The most distinctive residue at this site on ArsD, the arsenical resistance operon trans-acting repressor from Bacilli, is an arginine: it is the only positively charged side chain in a patch otherwise made of greasy, polar and acidic ones. The protein shown may be one domain of the full chain. Both the structures and the effects on binding described here are computed estimates, and no experiment has tested them.

The target sequence is: MMKKLELFEPAMCCSTGVCGPSVDEELLMVTSVFENFEGLDSIDASRHNLTSDPDAFVKNPTILKLLQENGNDILPITLLDGKIVKEGSYPTLEEFGKYGEVRFVVQSASSGSCCGGNNGSEGCC

The binder is an 86-residue miniprotein, and its starting sequence is: NLPEIFVFQGPSGINFAMRLKQRGPSRYRFNTFLRAGSEVRKLTLVFERRDGRWVLTSERLEGPSAKFAKAVEEAKRLLLEVAENN

A model of the two together, with the target as the first chain:
Amino acid sequence: MMKKLELFEPAMCCSTGVCGPSVDEELLMVTSVFENFEGLDSIDASRHNLTSDPDAFVKNPTILKLLQENGNDILPITLLDGKIVKEGSYPTLEEFGKYGEVRFVVQSASSGSCCGGNNGSEGCC
Amino acid sequence: NLPEIFVFQGPSGINFAMRLKQRGPSRYRFNTFLRAGSEVRKLTLVFERRDGRWVLTSERLEGPSAKFAKAVEEAKRLLLEVAENN
């Protein structure tokens, strides 16, 4: 059973989180999540923003009504199988994991190293 | 038993989500984003099982690569370790 995840976002010049002079870490996380959802059998995930896909907002009565009642500050809005599961902010990694039926496992790049430098100890590595 | 997506903590504390996409019993493919300063690049790696070992058979970094060499080597090391333990 494949869930449908739809993320409706405010107008933006790029959705990756790398736009202009700074990196938006939240958008980078969202971009990475959507890249990793591709090819999963549990979820079909799509993103829409007002700049690149305004028709998606008009065609969805739930989204259109929310925008008419609350203005643009209600974005981003997340729908799961057509139902609102988050509004006003992006989902967290934990929330995305729940939607996609996956477990995000955080790994530290420096974890477990016993030979990080010239310590001189015989117990290093 | 949920599928696992690995998240790296980068040098600045930035987390990248990365999934090992198994393409059969002897192949793993994953996609991730790497950061160096204000620049981000998409990295795709493929590991294949050869002679009882996992071997990197494809490495593709989108765009100019000079600033990303350290991040690419870190990703290769961690994902080889993941492949060997699964």

The arginine is Arg103 of the target, on a strand that runs through Phe104, Val105 and Val106. In the starting model, the binder's first strand pairs with it backbone to backbone through Ile5, Val7 and Gln9, while binder Glu4 forms a salt bridge with Arg103. Beside this strand lies a target helix bearing Leu28, Met29, Ser32 and Glu35. Binder Phe33 covers part of it, and binder Lys42 forms a salt bridge with Glu35. Each mutant below is compared with the parent, meaning the best-ranked design so far.

The first mutant is Arg19Ala, on the binder's second strand. Arg19 has no lasting contact with the target. The change is predicted to boost binding, and the mutant becomes the parent. Ala19 makes only slight contact with target Asn36, but the whole binder shifts, bringing Ile5 against Phe37, Phe16 against Met29 and Met18 against Ser32. Possibly a long charged side chain without a partner is a burden here, though the shift makes that hard to confirm.

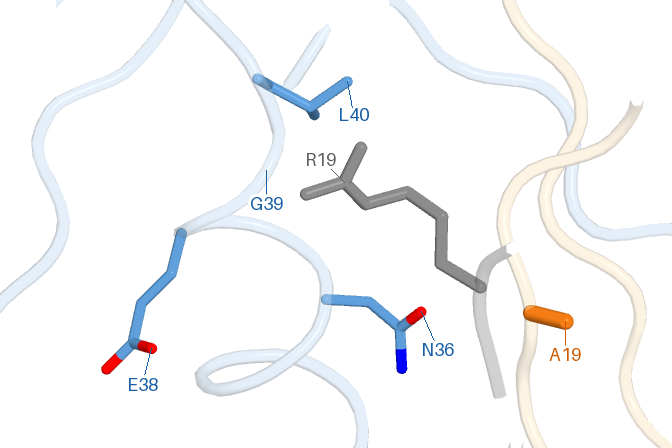
Arg19Ala near target residues Asn36, Glu38, Gly39 and Leu40, with the old side chain in gray, the new one in orange and the target in blue. Each close-up shows one of several predicted models, with close polar atoms joined by dashes; the text follows the consensus of the predictions, so the two can differ.

Next comes Ile5Val/Met18Tyr/Asn31Ser. Ile5 is in the middle of the first strand, touching target Asn36, Phe37, Val102 and Phe104 and pairing with Arg103 and Val105. Met18 lies against Ser32 and Val33, and Asn31 grazes Ser32, Glu35 and Asn36. This mutant ranks lower, and the parent stays. The model finds no placement it can trust, so no new contacts can be read and no single change can be blamed.

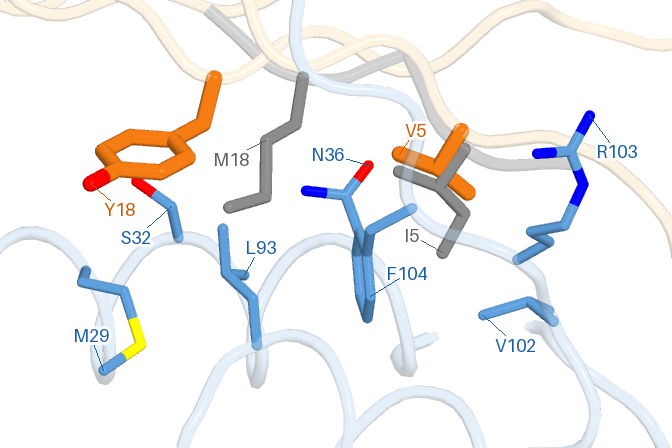
Ile5Val and Met18Tyr near target residues Met29, Ser32, Asn36, Leu93, Val102, Arg103 and Phe104.

Leu2Pro/Phe6Tyr/Gln9Phe alters the binder's leading edge. Leu2 rests on target Glu101 and Val102, Phe6 on Val105 and Gln107, and Gln9 pairs through its backbone with Gln107. In the prediction the mutant comes out level with the parent, which is kept. Pro2 has only light contact with Glu101, Val102 and Arg103, Tyr6 keeps Val105 but not Gln107, and Phe9 gives up its pairing while reaching Met29 and Val106. Gains and losses may simply offset each other.

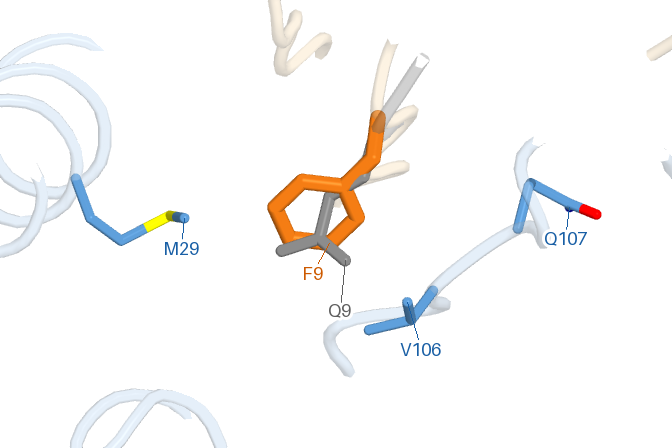
Gln9Phe near target residues Met29, Val106 and Gln107.

The mutant Val40Ile adds one carbon on the fourth strand, where Val40 sits against target Val18 and Val23. It scores neither above nor below the parent in any meaningful way, and the change is not carried forward. Ile40 now only brushes Leu28, and Phe33 also loses Leu28, while Glu4 gains contact with Arg103 beyond its salt bridge. So small a change in size and none in polarity fits a neutral result.

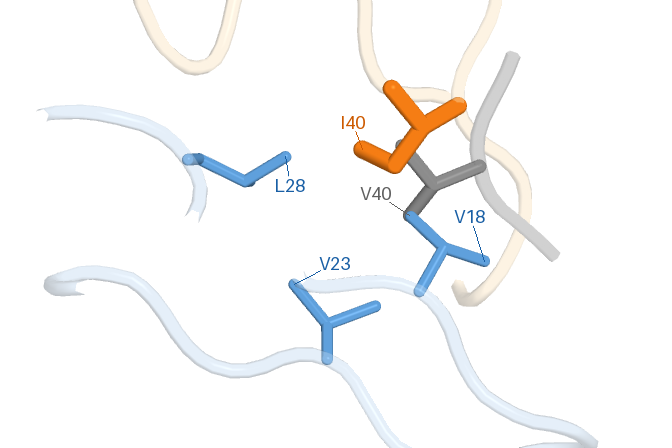
Val40Ile near target residues Val18, Val23 and Leu28.

Ile5Tyr returns to the central strand position, where Ile5 touches Asn36, Phe37, Val102 and Phe104 and pairs with Arg103 and Val105. The change is computed to be strongly unfavorable, and the parent remains. No reliable placement emerges, so the contacts of Tyr5 are unknown. The likely problem is a large ring with a polar hydroxyl in a spot that holds a compact, greasy side chain.

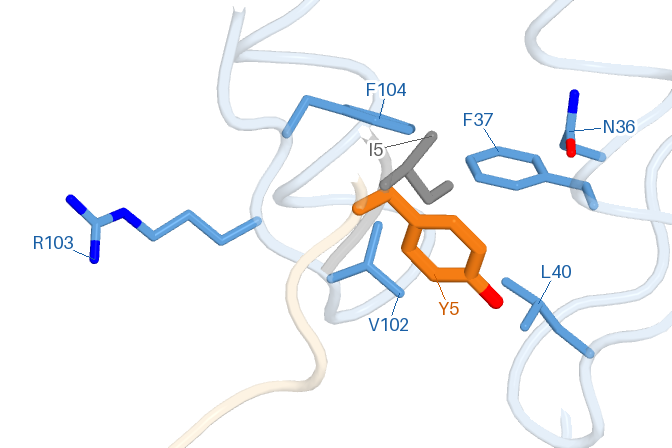
Ile5Tyr near target residues Asn36, Phe37, Leu40, Val102, Arg103 and Phe104.

Phe6Tyr, now on its own, alters a first-strand residue that lies against target Val105 and Gln107. The mutant ranks on a par with the parent, which stays in place. Tyr6 holds both contacts, and Phe33 gains Ser32. The ring is kept and only a hydroxyl is added, which probably explains the indifference.

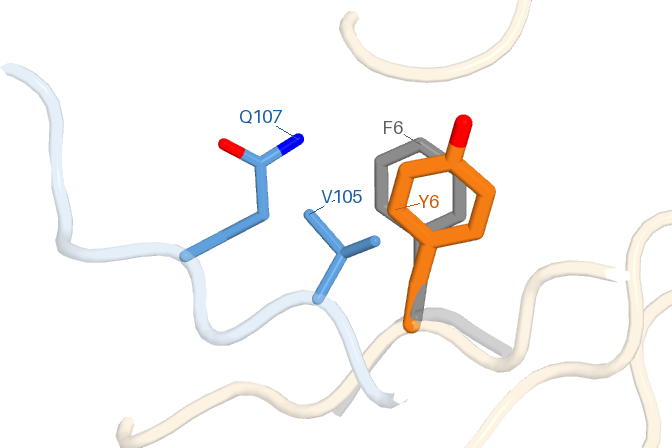
Phe6Tyr near target residues Val105 and Gln107.

In Leu2Pro/Asn15Leu, the first change replaces a loop residue resting on target Glu101 and Val102, and the second a strand residue that makes slight contact with Glu25 and Leu28. The pair comes out far ahead in the prediction and becomes the parent. Pro2 keeps Val102 alone, and Leu15 touches the same two residues as lightly as Asn15 did. The contacts therefore don't explain so large a gain, and the two changes can't be separated.

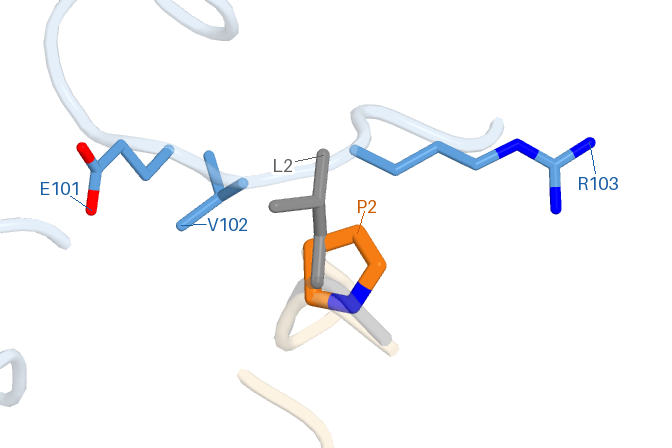
Leu2Pro near target residues Glu101, Val102 and Arg103.

Gln9Phe/Ala36Val/Val40Ile/Ala71Pro combines two interface positions with two remote ones. Gln9 pairs through its backbone with target Gln107, and Val40 lies against Val18 and Val23; Ala36 and Ala71 have no lasting contact. The mutant scores above the parent and replaces it. Phe9 reaches Met29 and Val106 while pairing with Gln107 and Ala109, Ile40 keeps both valines, and the side chain of Gln22 gains a hydrogen bond to the backbone of Gly39. Phe33 loses Thr31. Greasy contact by Phe9 probably helps, but the share of each change is unknown.

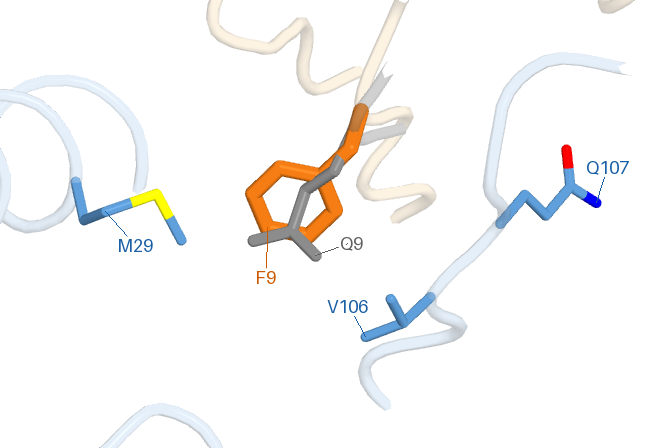
Gln9Phe near target residues Met29, Val106 and Gln107.

With Ile5Phe, the central isoleucine, in contact with target Asn36, Phe37, Val102 and Phe104, gives way to an aromatic ring. The mutant ranks far lower, so Ile5 stays. Phe5 still pairs with Arg103 and Val105 and swaps Phe37 for Leu40. Around it, Met18 trades Met29 for Asn36, and Leu20 loses its contact with Gly39 and its backbone hydrogen bond to Asn36. The bulk of the ring may be what disturbs these neighbors.

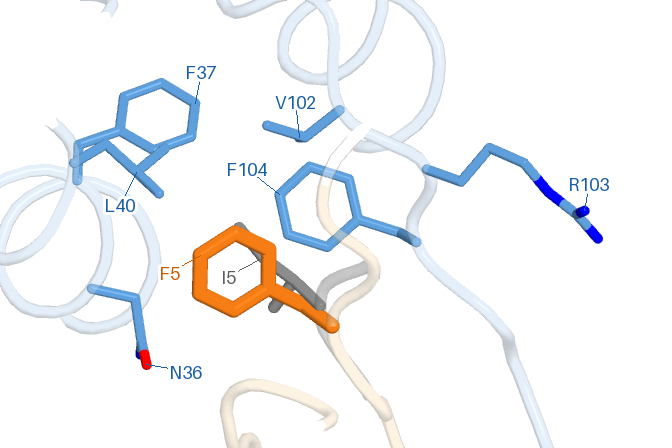
Ile5Phe near target residues Asn36, Phe37, Leu40, Val102, Arg103 and Phe104.

Pro2Tyr/Val7Ile/Arg29Tyr touches three sites. Pro2 grazes target Glu101, Val102 and Arg103; Val7 pairs with Val105 and Gln107 and lies against Val106; Arg29 has slight contact with Glu35 and Glu38. Together the changes are predicted to diminish binding, and the parent is kept. Tyr2 settles on Glu101 and Val102, but Pro3 loses Val102. Ile7 keeps its pairing and moves from Val106 to Phe104, while Tyr29 touches nothing lastingly. Losing a positive charge near two glutamates may contribute, though the trio can't be untangled.

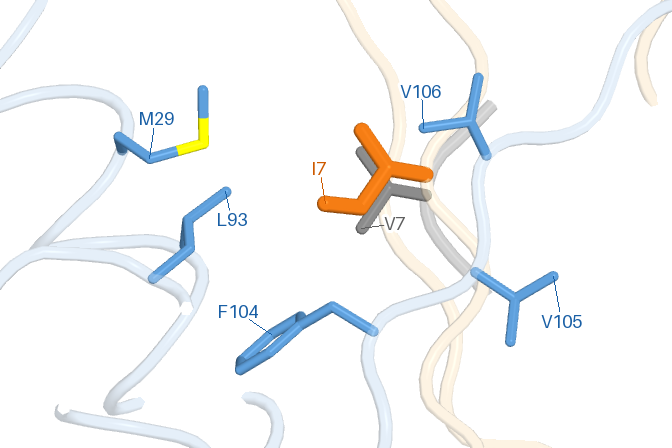
Val7Ile near target residues Met29, Leu93, Phe104, Val105 and Val106.

The single change Asn31Asp affects a third-strand residue that hydrogen-bonds to target Glu35. This mutant comes out behind in the prediction, and Asn31 is retained. Asp31 now sits close to Glu35 with the same negative charge, and Phe8 gains contact with Gln107. Repulsion between the two acids is the likely reason.

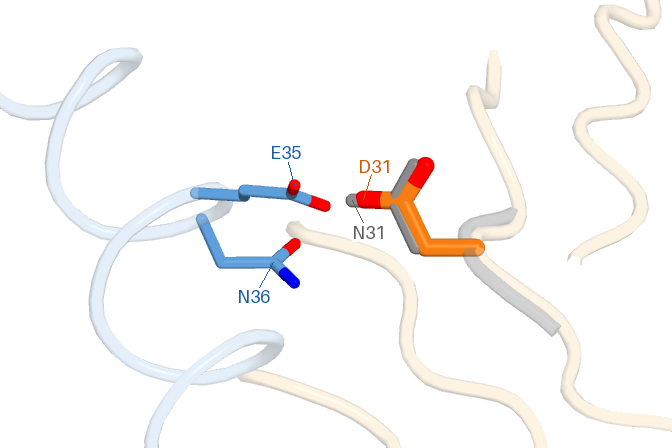
Asn31Asp near target residues Glu35 and Asn36.

In Ala19Asn/Arg35Tyr/Lys42His, Ala19 grazes target Asn36, Arg35 lightly touches Glu25, and Lys42 forms the salt bridge with Glu35. The combination scores far below the parent, which holds. The binder shifts: Tyr35 lies against Val23 and Leu28, His42 only skims Glu35, and Asn19 has no lasting contact. Ile5 loses Phe37, Pro3 loses Leu40, and Phe9 loses its pairing with Gln107, despite new contacts from Val7, Phe8 and Phe33. Weaker positive charge facing the glutamates is a plausible factor, but not an isolated one.

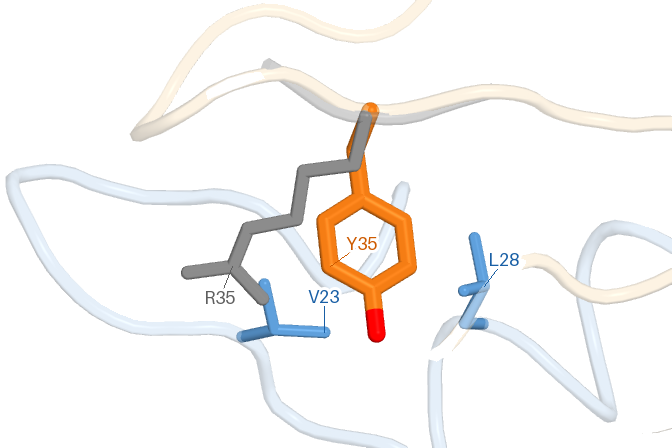
Arg35Tyr near target residues Val23 and Leu28, with the old binder laid onto the new pose.

Val7Pro/Phe33Met changes a paired strand residue and an aromatic one. Val7 pairs with target Val105 and Gln107 and touches Val106; Phe33 lies against Leu28. The mutant is computed to be highly unfavorable, and neither change is kept. No dependable arrangement is found, so new contacts can't be described. Proline lacks the backbone hydrogen that strand pairing uses, which probably hurts at position 7; the part played by Met33 is unclear.

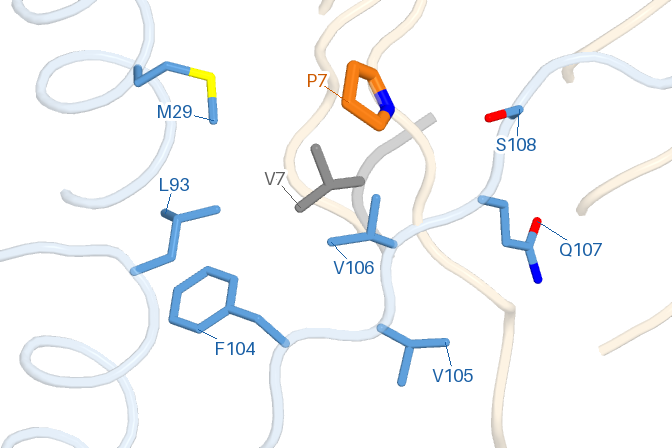
Val7Pro near target residues Met29, Leu93, Phe104, Val105, Val106, Gln107 and Ser108, with the mutant laid onto the earlier pose.

Leu15Ile swaps one greasy side chain for another of equal size at a second-strand position that lightly touches target Glu25 and Leu28. The mutant ranks far below the parent, and Leu15 remains. Ile15 actually makes fuller contact with both residues, but Gln22 loses its hydrogen bond to the backbone of Gly39. That loss may matter, yet the contacts alone hardly account for so large a drop.

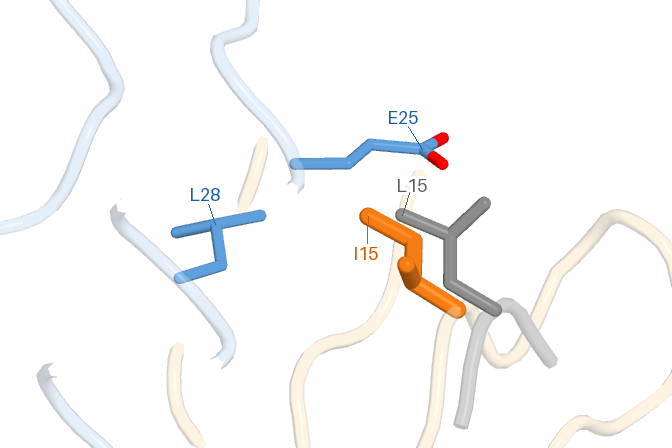
Leu15Ile near target residues Glu25 and Leu28.

Pro11Ile sits at the end of the first strand, where Pro11 touches target Ala109. The change is predicted to diminish binding severely, so Pro11 is kept. Ile11 still meets Ala109, and Phe6 and Phe8 both gain Gln107. Against that, Val7 loses Val106, and Phe9 loses its backbone pairing with Gln107 and Ala109. Whether these losses cause the drop or merely accompany it can't be told from the model.

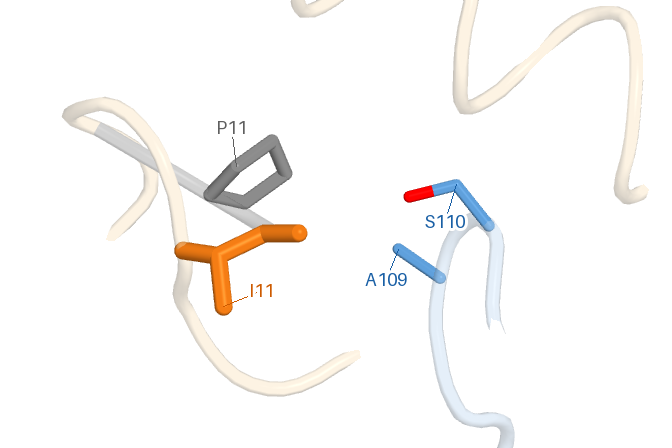
Pro11Ile near target residues Ala109 and Ser110.

Phe6Tyr/Phe16Gln/Lys21Arg/Gly37Asp mixes contact and non-contact sites. Phe6 lies against target Val105, and Phe16 covers Leu28, Met29 and Ser32; Lys21 and Gly37 have no lasting contact. The mutant falls far behind in the prediction, leaving the parent in place. Tyr6 gains Gln107 and Leu15 gains Leu28 and Met29, but Gln16 merely skims Ala109. Hydrogen bonds from Gln22 to Gly39 and from Asn31 to Glu35 disappear, as does Ile40's contact with Val23. Polar Gln16 is probably a poor substitute beside Leu28 and Met29, although four changes share the result.

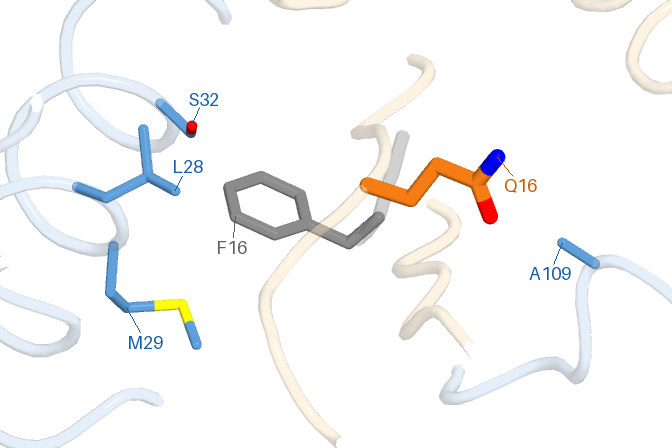
Phe16Gln near target residues Leu28, Met29, Ser32 and Ala109.

Asn31Asp/Lys42Arg/Glu81Ile brings back an aspartate next to target Glu35. Asn31 hydrogen-bonds to Glu35, Lys42 forms a salt bridge with it, and Glu81, on the binder's helix, has no lasting contact. This mutant ranks higher and becomes the parent. Asp31 now hydrogen-bonds to Ser32 while touching Glu35, which has salt bridges to both Arg42 and Arg29. Ile81 and Leu78 rest on Ala109, and Phe6 gains Gln107. Val7 loses Val106, and Phe9 loses its pairing with Gln107 and Ala109, so those contacts are not indispensable. Two arginines near Glu35 may offset the charge of Asp31, but the three changes are tested only together.

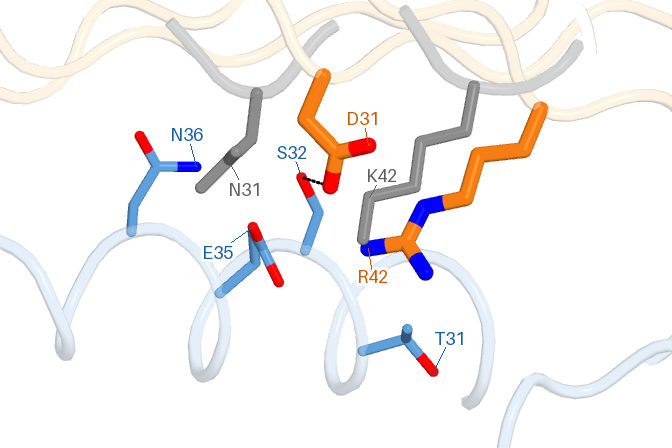
Asn31Asp and Lys42Arg near target residues Thr31, Ser32, Glu35 and Asn36.

Asp31Asn/Arg35His reverses one of those changes and adds another. Asp31 hydrogen-bonds to target Ser32 and touches Glu35, and Arg35 forms a salt bridge with Glu25. The mutant scores below the parent, and both residues stay. Asn31 only grazes Glu35 and Asn36, His35 has no lasting contact, and Arg29 loses its salt bridge with Glu35; Met18 gains Phe104. Fewer charge pairs with the target's glutamates is the likely reason, with the two changes unseparated.

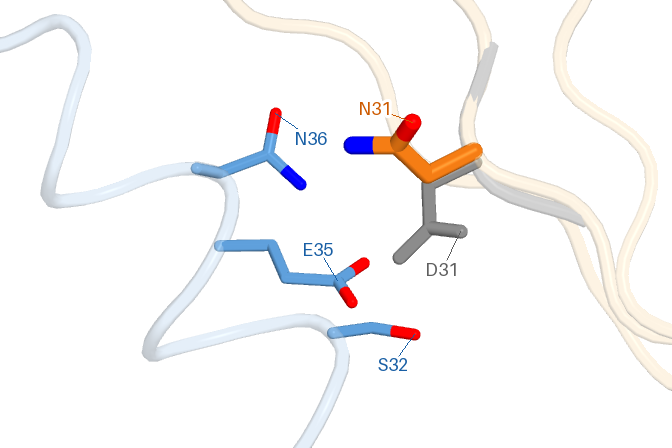
Asp31Asn near target residues Ser32, Glu35 and Asn36.

The best design overall is therefore the Asn31Asp/Lys42Arg/Glu81Ile mutant, which also carries Leu2Pro, Gln9Phe, Asn15Leu, Arg19Ala, Ala36Val, Val40Ile and Ala71Pro. It is predicted to rank far above the starting design, with a confidently modeled interface.

The final sequence is: NPPEIFVFFGPSGILFAMALKQRGPSRYRFDTFLRVGSEIRRLTLVFERRDGRWVLTSERLEGPSAKFAKPVEEAKRLLLIVAENN

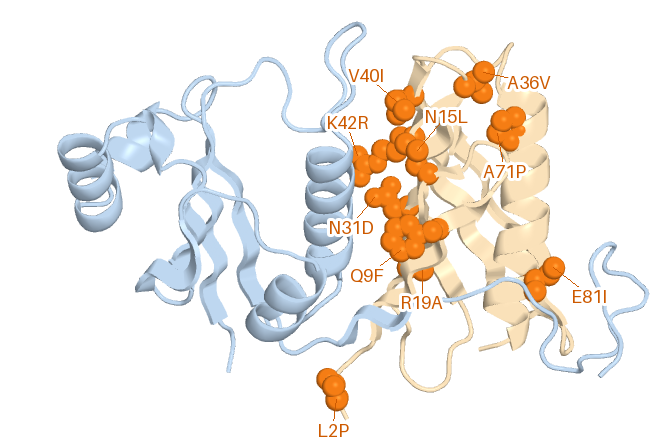
The whole final complex, with the target in pale blue, the binder in pale orange and the side chains that differ from the start as orange spheres.

What this target wants, as far as the predictions show, is a first strand that pairs with Arg103 and Val105, with Glu4 answering the charge of Arg103. Position 5 favors isoleucine: both aromatic replacements are strongly disfavored on their own, and valine is seen only in a poorly ranked combination. Position 7 favors valine, with proline best avoided. Position 6 accepts phenylalanine or tyrosine about equally, while Phe9 offers greasy contact with Met29 and Val106, its benefit seen only in company. Pro11 and Leu15 are each better left alone, for reasons the contacts don't settle.

Against the target's helix, the predictions favor greasy side chains at positions 16, 18 and 33, near Leu28, Met29 and Ser32, though their replacements are tested only in combinations. Position 40 takes valine or isoleucine. Around Glu25 and Glu35, positive charge at positions 29, 35 and 42 appears useful, and arginine is the choice in the best design at all three. An aspartate at position 31 is disfavored alone but acceptable alongside Arg42 and Ile81. On the binder's helix, Leu78 and Ile81 give Ala109 a greasy surface to meet. The things to avoid are bulk at position 5, lost positive charge near the glutamates, and an acid beside Glu35 without basic neighbors to balance it.